# Reshaping a three-helix minibinder against a GAF domain

The target is a GAF domain-containing protein from Bacteroidota, and the sequence used here may be just one domain of it. Its binding site spans helices, strands and connecting loops, and mixes hydrophobic side chains with polar and acidic ones.

Target sequence: MANGLGNSALNDLKSLQILDTLPEKEYDDITSLAALICNTPFSLVSLLTDTRQFFKSHHGLSIAETPIEQSFCTHAIKVPQRIFIVEDLRKDERFKDNPLVTGKPKVVFYAGMPLVSTQGNALGTLCVLDKKPRKLEENNWKL

The starting design is a 73-residue minibinder that meets this site with its first and third helices.

Starting binder: SRRRRRRRRELYRRIKDAISRQVFIALAERSESNSSSSSRSRFSEARRARIEGLMERLEKTEERWEEEEEEEE

A model of the two together, with the target as the first chain:
């Protein structure tokens, strides 16, 4: 049932006119910082439509979009107030057969924080990804 | 056009705010380090300098946008 944004969120996203735009330094600075702070090879600003995810910034990866079915972000936005973490994607029944896990880039760890617009819509995530599993301390995630 | 720029700046701020929660992910990775070698200390210093440089760039981006908002009024 997580096939991207509902109509209200999709209209909100489209009104920003950010989909399919060229890379911008401001967003690339953010993903560079996130990857550096988290010591991960990848960080993305992922924005969702009803059919695909568009990476406004994709530090460490050469792809700028995927079909929505390959998105981890669609699961993250279901609980917009919480960071969504999968310590090992290969062991998660939702994701173990995902092409991003089984083929290039063979990601293993995902942590994504939903991006909630001023209209209250979760439009995507800022996330980090790693090719090795990570264990996280529970106390570090309480805010 | 003014409304779109304002809404874009608001989204940027939400993305930037998400970084503060990502910092705790980095802190959880302290267990990677089980060495007290000086070479590791040098890498930490360089990493911190890069982090500080990027944070400064983010701050300047927001300052520039605040100036643009004032001009739009």
């Amino acid at each position: 049932m997580a096939n991207g944004l509902g109509n209200s969120a999709l209209n909100d996203l489209k009104s920003l006119q950010i989909l399919d735009t060229l890379p911008e330094k401001e967003y690339d600075d953010i993903t560079s910082l996130a990857a550096l702070i988290c010591n991960t090879p990848f960080s993305l600003v992922s924005l969702l439509t009803d059919t695909r995810q568009f990476f406004k910034s994709h530090h460490g990866l050469s792809i700028a979009e995927t079909p929505i079915e390959q998105s981890f972000c669609t699961h993250a936005i279901k609980v917009p107030q919480r960071i969504f973490i999968v310590e090992d994607l290969r062991k998660d029944e939702r994701f173990k057969d995902n092409p991003l896990v089984t083929g290039k880039p063979k990601v293993v760890f995902y942590a994504g924080m939903p991006l909630v617009s001023t209209q209250g819509n979760a439009l995507g995530t800022l996330c980090v990804l790693d090719k090795k599993p990570r264990k996280l301390e529970e106390n570090n995630w309480k805010l | 056009s003014r409304r779109r720029r304002r809404r874009r700046r608001e989204l940027y701020r939400r993305i930037k705010d998400a970084i503060s929660r990502q910092v705790f992910i980095a802190l959880a990775e302290r267990s990677e380090s089980n060495s007290s070698s000086s070479s590791r200390s040098r890498f930490s210093e360089a990493r911190r300098a890069r982090i500080e440089g990027l944070m400064e760039r983010l701050e300047k981006t927001e300052e520039r946008w605040e100036e643009e908002e004032e001009e739009e009024e």

All structures and rankings here are computed, and none has been checked by experiment. Each round mutates the best design so far and is compared with it.

## Round 1: R7→W + R57→K

The mutant ranks far worse. In the starting design, binder R7 on helix 1 forms a salt bridge with target D12, hydrogen-bonds to target S15 and lies against target L16. Binder R57 on helix 3 pairs with target D29.

The mutant cannot be placed reliably on the target, so its contacts are unknown. Lysine keeps the charge at 57, whereas tryptophan cannot form a salt bridge, making position 7 the likelier culprit. The starting design stays.

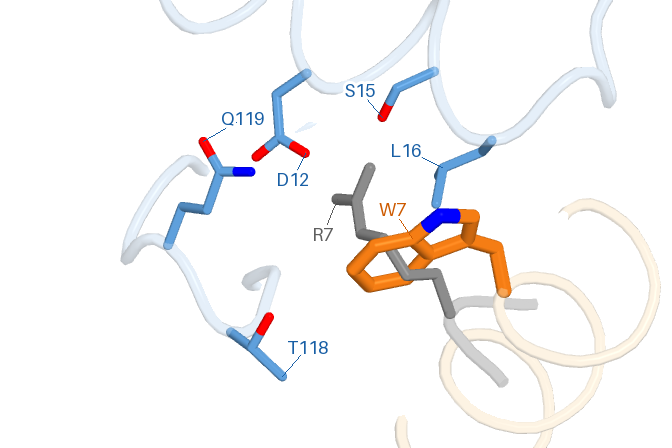
Binder R7→W near target D12, S15 and L16, with the old side chain in gray, the new one in orange and target residues in blue. The close-ups each come from a single predicted structure, whose polar contacts are dashed; the discussion ignores those that don't recur across predictions.

## Round 2: R8→I + L54→W

This pair ranks far worse, again without a trustworthy model of the complex. Binder R8 on helix 1 hydrogen-bonds to the backbone of target L16 and Q17 and forms a salt bridge with target E24. An isoleucine side chain can do neither.

On helix 3, binder L54 rests against target S32 and L33, where tryptophan adds considerable bulk. Either change could be responsible, and both are dropped.

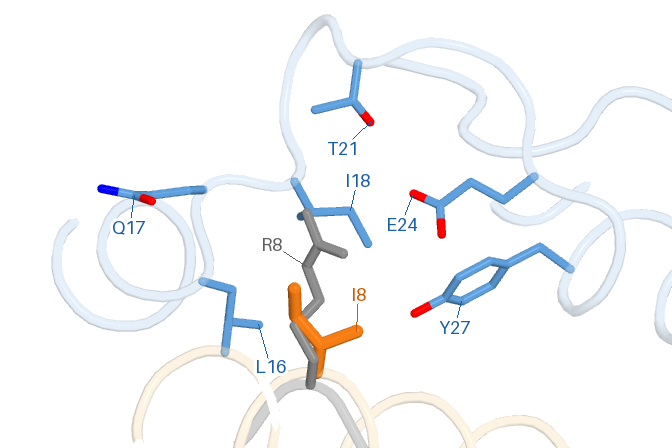
Binder R8→I beside target L16, Q17, I18 and E24.

## Round 3: E29→Q + I51→K

The ranking is about the same. Binder position 29 on helix 2 has no lasting contact with the target in either form. Binder I51 on helix 3 touches target L33, L36 and I37, while lysine keeps only L33. Binder W65 also loses target E26.

Position 51 appears tolerant, perhaps because lysine's carbon chain can cover some hydrophobic surface while its charge stays in water. The starting design remains the best so far.

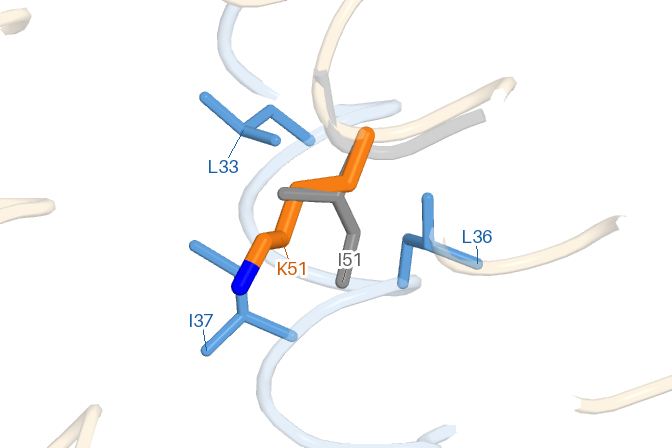
Binder I51→K facing target L33, L36 and I37.

## Round 4: A18→I + F43→Y

This design ranks better. Binder A18 on helix 1 faces M113 and L126 on the target's strands, and isoleucine meets the same partners with a larger hydrophobic side chain. Binder position 43 on helix 3 stays clear of the target before and after. A hydrogen bond from binder E10 to target T118 disappears.

Fuller packing at 18 is a plausible explanation, although the two mutations are not tested separately. Both are carried forward in the new best design so far.

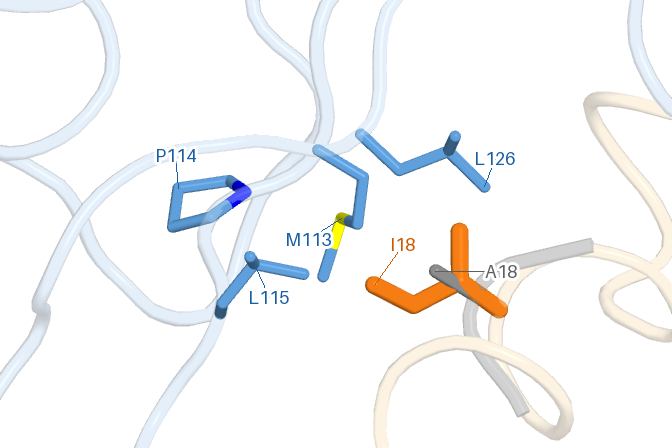
Binder A18→I against target M113, L115 and L126.

## Round 5: L54→R + L58→A

The result ranks far worse. These binder leucines sit one turn apart on helix 3, with L54 against target S32 and L33, and L58 against target D29 and I30. Arginine at 54 retains L33 and hydrogen-bonds to S32, but alanine at 58 no longer holds any contact. Binder R14 and R30 also lose hydrogen bonds to the target backbone.

The new polar contact probably cannot repay the loss of hydrophobic cover along the target helix. Both leucines stay.

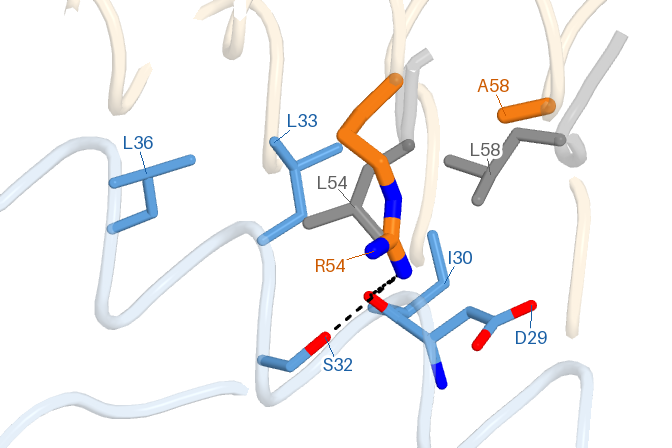
Binder L54→R + L58→A along target D29, I30, S32 and L33.

## Round 6: L54→I + L58→K

These substitutions rank far worse too. Binder I54 keeps target L33 but lets go of S32. Binder K58 forms a salt bridge with target D29 but gives up I30.

Both replacements at 58 have now lost target I30, which suggests that this hydrophobic contact is worth more than an added charge pair. Position 54 changes each time as well, so it may share the blame. Neither mutation is kept.

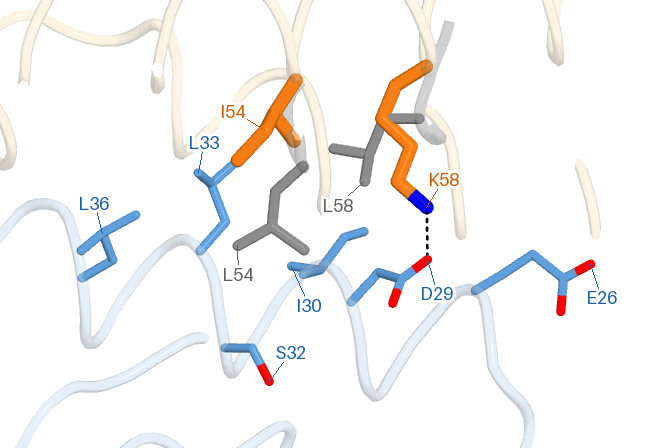
Binder L54→I + L58→K opposite target D29, I30, S32 and L33.

## Round 7: R14→M + T61→K

Here the design ranks worse. Binder R14 on helix 1 donates a hydrogen bond to the backbone of target V116, and methionine replaces it with nonpolar contact to V116 and S117. Position 61 on binder helix 3 only grazes target E26, and lysine forms no salt bridge there.

Elsewhere, binder L11 gains target I18 and Y27, while binder L27 loses target C38. These mixed changes point to no single cause, and the round 4 design stands.

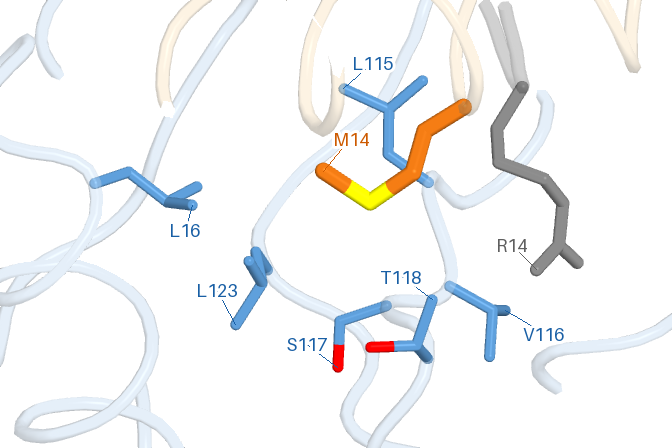
Binder R14→M beside target V116, S117 and T118.

## Round 8: R21→M + Q22→Y

The pair ranks worse. In the binder loop after helix 1, R21 just brushes target M113, whereas methionine lies against target I83 and M113. At the start of helix 2, binder Q22 touches target L143. Tyrosine instead reaches target C38, I83 and L126 and hydrogen-bonds to the backbone of A111, M113 and L126.

However, the binder shifts on the target: its R14 loses target V116 and its I15 loses target V45. Accommodating the ring may disturb the existing fit, so richer local contacts need not mean a better design. Both mutations are discarded.

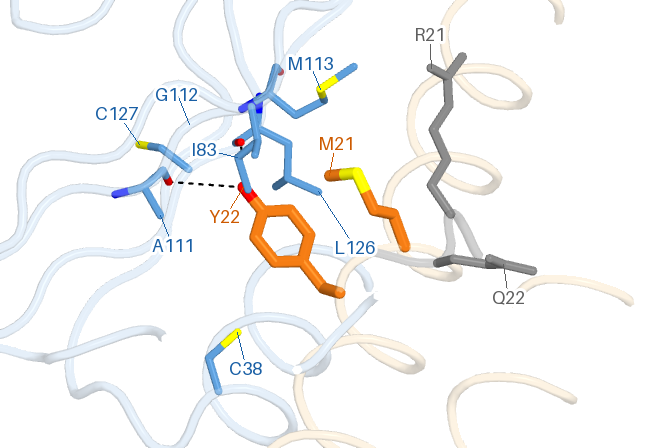
Binder R21→M + Q22→Y near target C38, I83, M113 and L126, with the old binder laid onto the new pose.

## Round 9: I19→V + M55→Q

The ranking hardly moves. Valine at binder position 19 on helix 1 keeps isoleucine's contacts with target I30, L33 and L126 and adds A34. On helix 3, binder Q55 touches target L33 just as methionine does.

With their partners preserved, a smaller hydrophobe at 19 and a polar chain at 55 seem acceptable. They bring no gain and are not adopted.

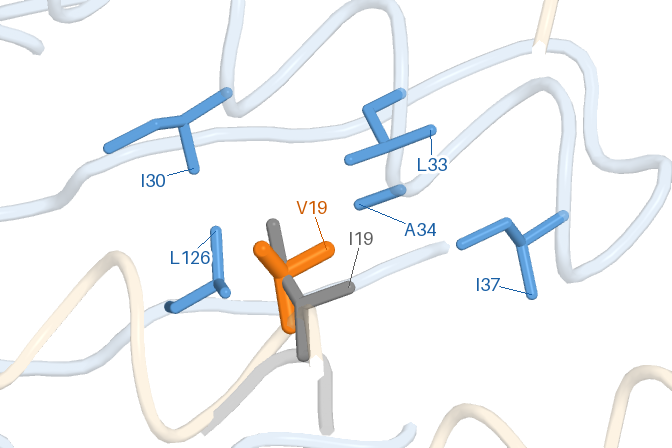
Binder I19→V among target I30, L33, A34 and L126.

## Round 10: I51→V + L54→F

This combination ranks worse. Binder V51 still meets target L33, L36 and I37, and binder F54 extends leucine's reach from target S32 and L33 to D29 and L36. Binder R30 loses its hydrogen bond to the backbone of target K135.

The local contacts do not explain the drop. The best design so far keeps I51 and L54.

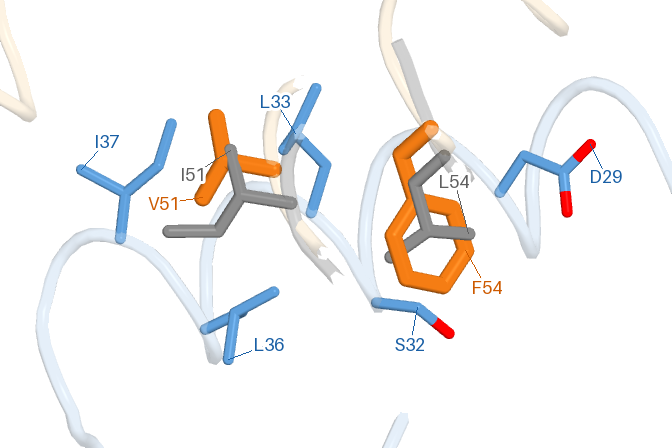
Binder I51→V + L54→F against target D29, S32, L33, L36 and I37.

## Round 11: R4→Q + I51→L

The mutant ranks level with the best design so far. Near the start of helix 1, binder R4 lies against target L16 and Q17, and glutamine keeps only Q17. Binder L51 holds target L36 and I37 but loses L33.

Position 4 seems not to need its charge, and position 51 again gives up a contact without evident cost. Neither change is carried forward.

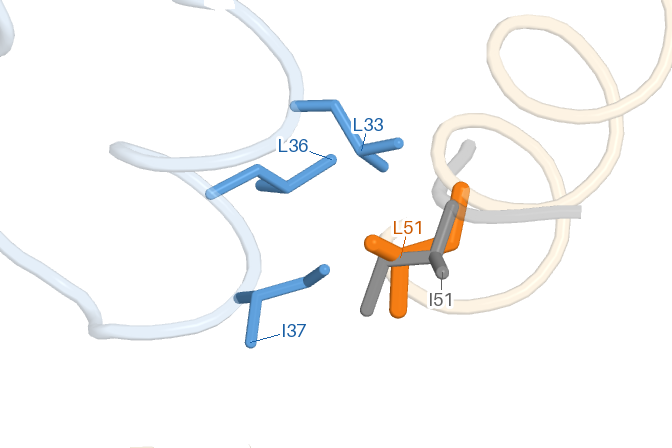
Binder I51→L next to target L33, L36 and I37.

## Round 12: R4→Y + Y12→M

This version ranks worse. Binder Y4 keeps target L16 and Q17, and binder M12 on helix 1 keeps tyrosine's partners, target E26, Y27 and I30. Yet the binder moves, and its I15 loses target V45 and L126 while its R14 loses target V116.

The rigid ring at 12 may help seat helix 1 in a way that flexible methionine cannot, although the added bulk at 4 could also matter. Both mutations are dropped.

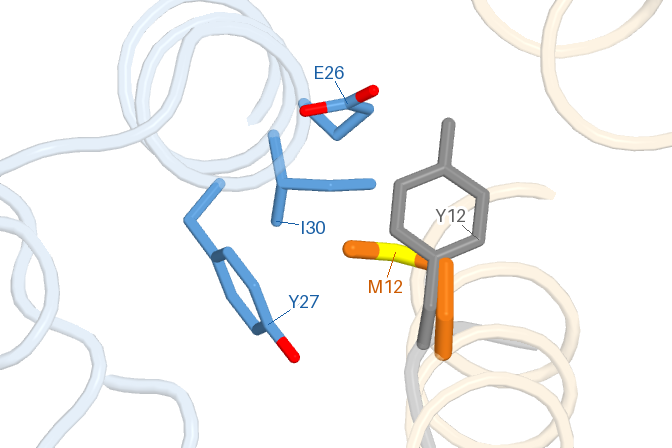
Binder Y12→M facing target E26, Y27 and I30.

## Round 13: I18→V + L54→Y

The two designs rank about equally. Binder V18 preserves the contacts with target M113 and L126, so either branched hydrophobe seems to suit that patch. Binder Y54 touches target D29, S32, L33 and L36, as phenylalanine does in round 10.

An aromatic ring can therefore be accommodated at 54. Tyrosine's hydroxyl may suit the polar neighbours, but the accompanying mutations differ between the rounds, so this is uncertain. The round 4 design stays.

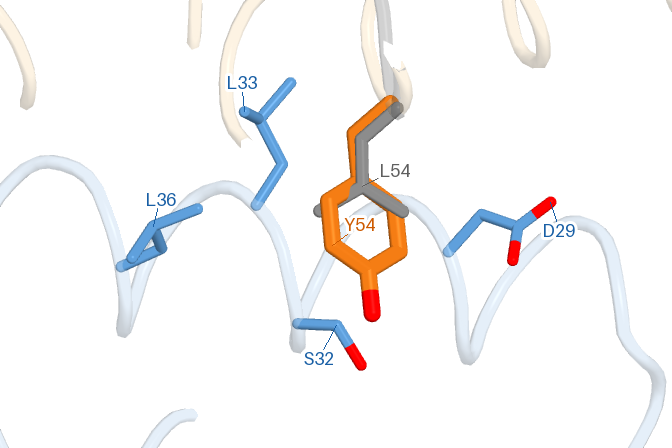
Binder L54→Y over target D29, S32, L33 and L36.

## Round 14: Q22→E + V23→D

With these mutations the design ranks better. At the start of binder helix 2, position 22 gives up target L143 and finds no stable replacement. Position 23 keeps target I83 but loses W141. Nearby, binder R21 now hydrogen-bonds to the backbone of target Q81 and settles against M113, while binder F24 trades target I83 for A34.

Neither acid forms a salt bridge with the target, so the benefit may be indirect. Negative charges often stabilize a helix's first turn, and here they could help position the neighbouring residues. Both are carried forward in the new best design so far.

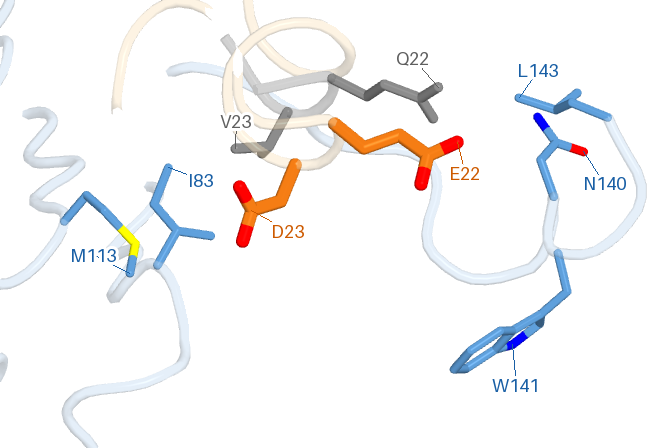
Binder Q22→E + V23→D near target I83, W141 and L143.

## Round 15: R14→Q + R21→S

The ranking is essentially unchanged. Binder Q14 loses the hydrogen bond to target V116 and only skims V116 and T118. Binder S21 lets go of target Q81 and M113. Meanwhile, binder D23 gains a salt bridge with target R82, binder E10 bonds to target T118, and binder I19 reaches target A34.

These gains may offset the losses. Neither arginine looks essential, which cautions against attributing rounds 7 and 14 to their hydrogen bonds alone. The round 14 design stands.

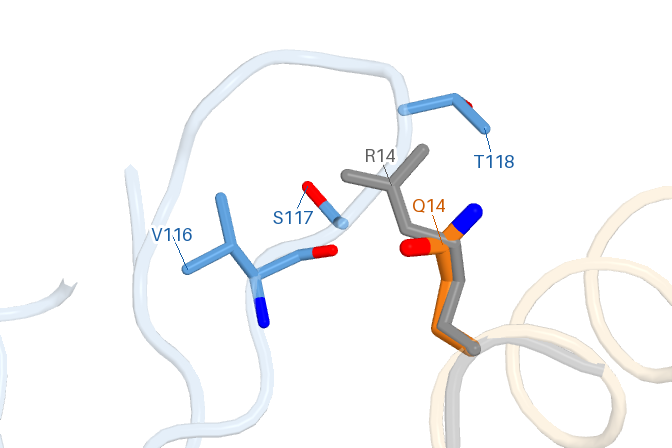
Binder R14→Q beside target V116, S117 and T118.

## Round 16: F24→L + L27→F

The swap ranks worse. On helix 2, binder F24 touches target A34 and C38, while leucine meets I37 and C38. Binder F27 keeps leucine's partners, target C38 and L136. Binder R21 loses target Q81 and M113, and binder D23 loses target I83.

Moving the ring one turn along the helix may loosen the fit of this whole segment. Neither mutation is kept.

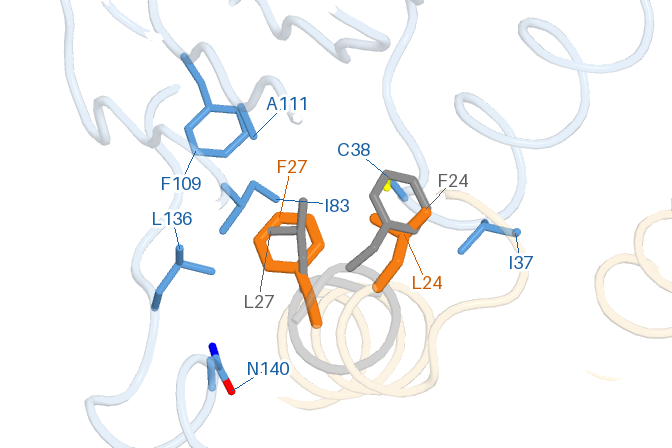
Binder F24→L + L27→F around target I37, C38 and L136.

## The resulting design

The overall best is the round 14 design, carrying A18→I + Q22→E + V23→D + F43→Y. It ranks better than the start, and its interface is predicted with confidence.

Final binder: SRRRRRRRRELYRRIKDIISREDFIALAERSESNSSSSSRSRYSEARRARIEGLMERLEKTEERWEEEEEEEE

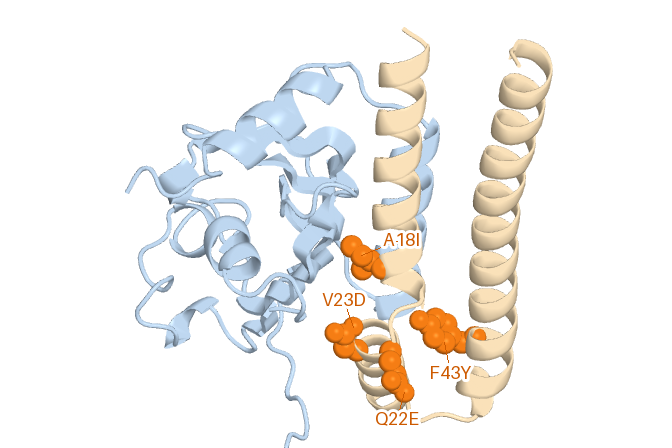
The whole final complex, with the target in pale blue, the binder in pale orange and side chains that differ from the start as orange spheres.

## What this target wants from a binder

Since mutations come in pairs, preferences at single positions remain inferences. The predictions favor hydrophobic cover of the target helix bearing Y27, I30 and L33, and of the adjacent strands. On binder helix 1, that means Y12, I15, and isoleucine or valine at 18 and 19. On helix 3, they favor leucine at 58 against target I30, and leucine or tyrosine at 54 against target L33.

At the polar edge, the models favor keeping binder R7 and R8 opposite target D12 and E24. Helix 2 ranks best with acidic residues at 22 and 23, followed by F24 and L27 near target C38. Binder positions 4, 14, 21, 51 and 55 each accept a polar substitute.

The predictions argue against hydrophobic replacements at binder positions 7 and 8, a small or charged residue at 58, and swapping the side chains at 24 and 27. They also disfavor changes that gain local contacts while pulling binder I15 away from the target's strands.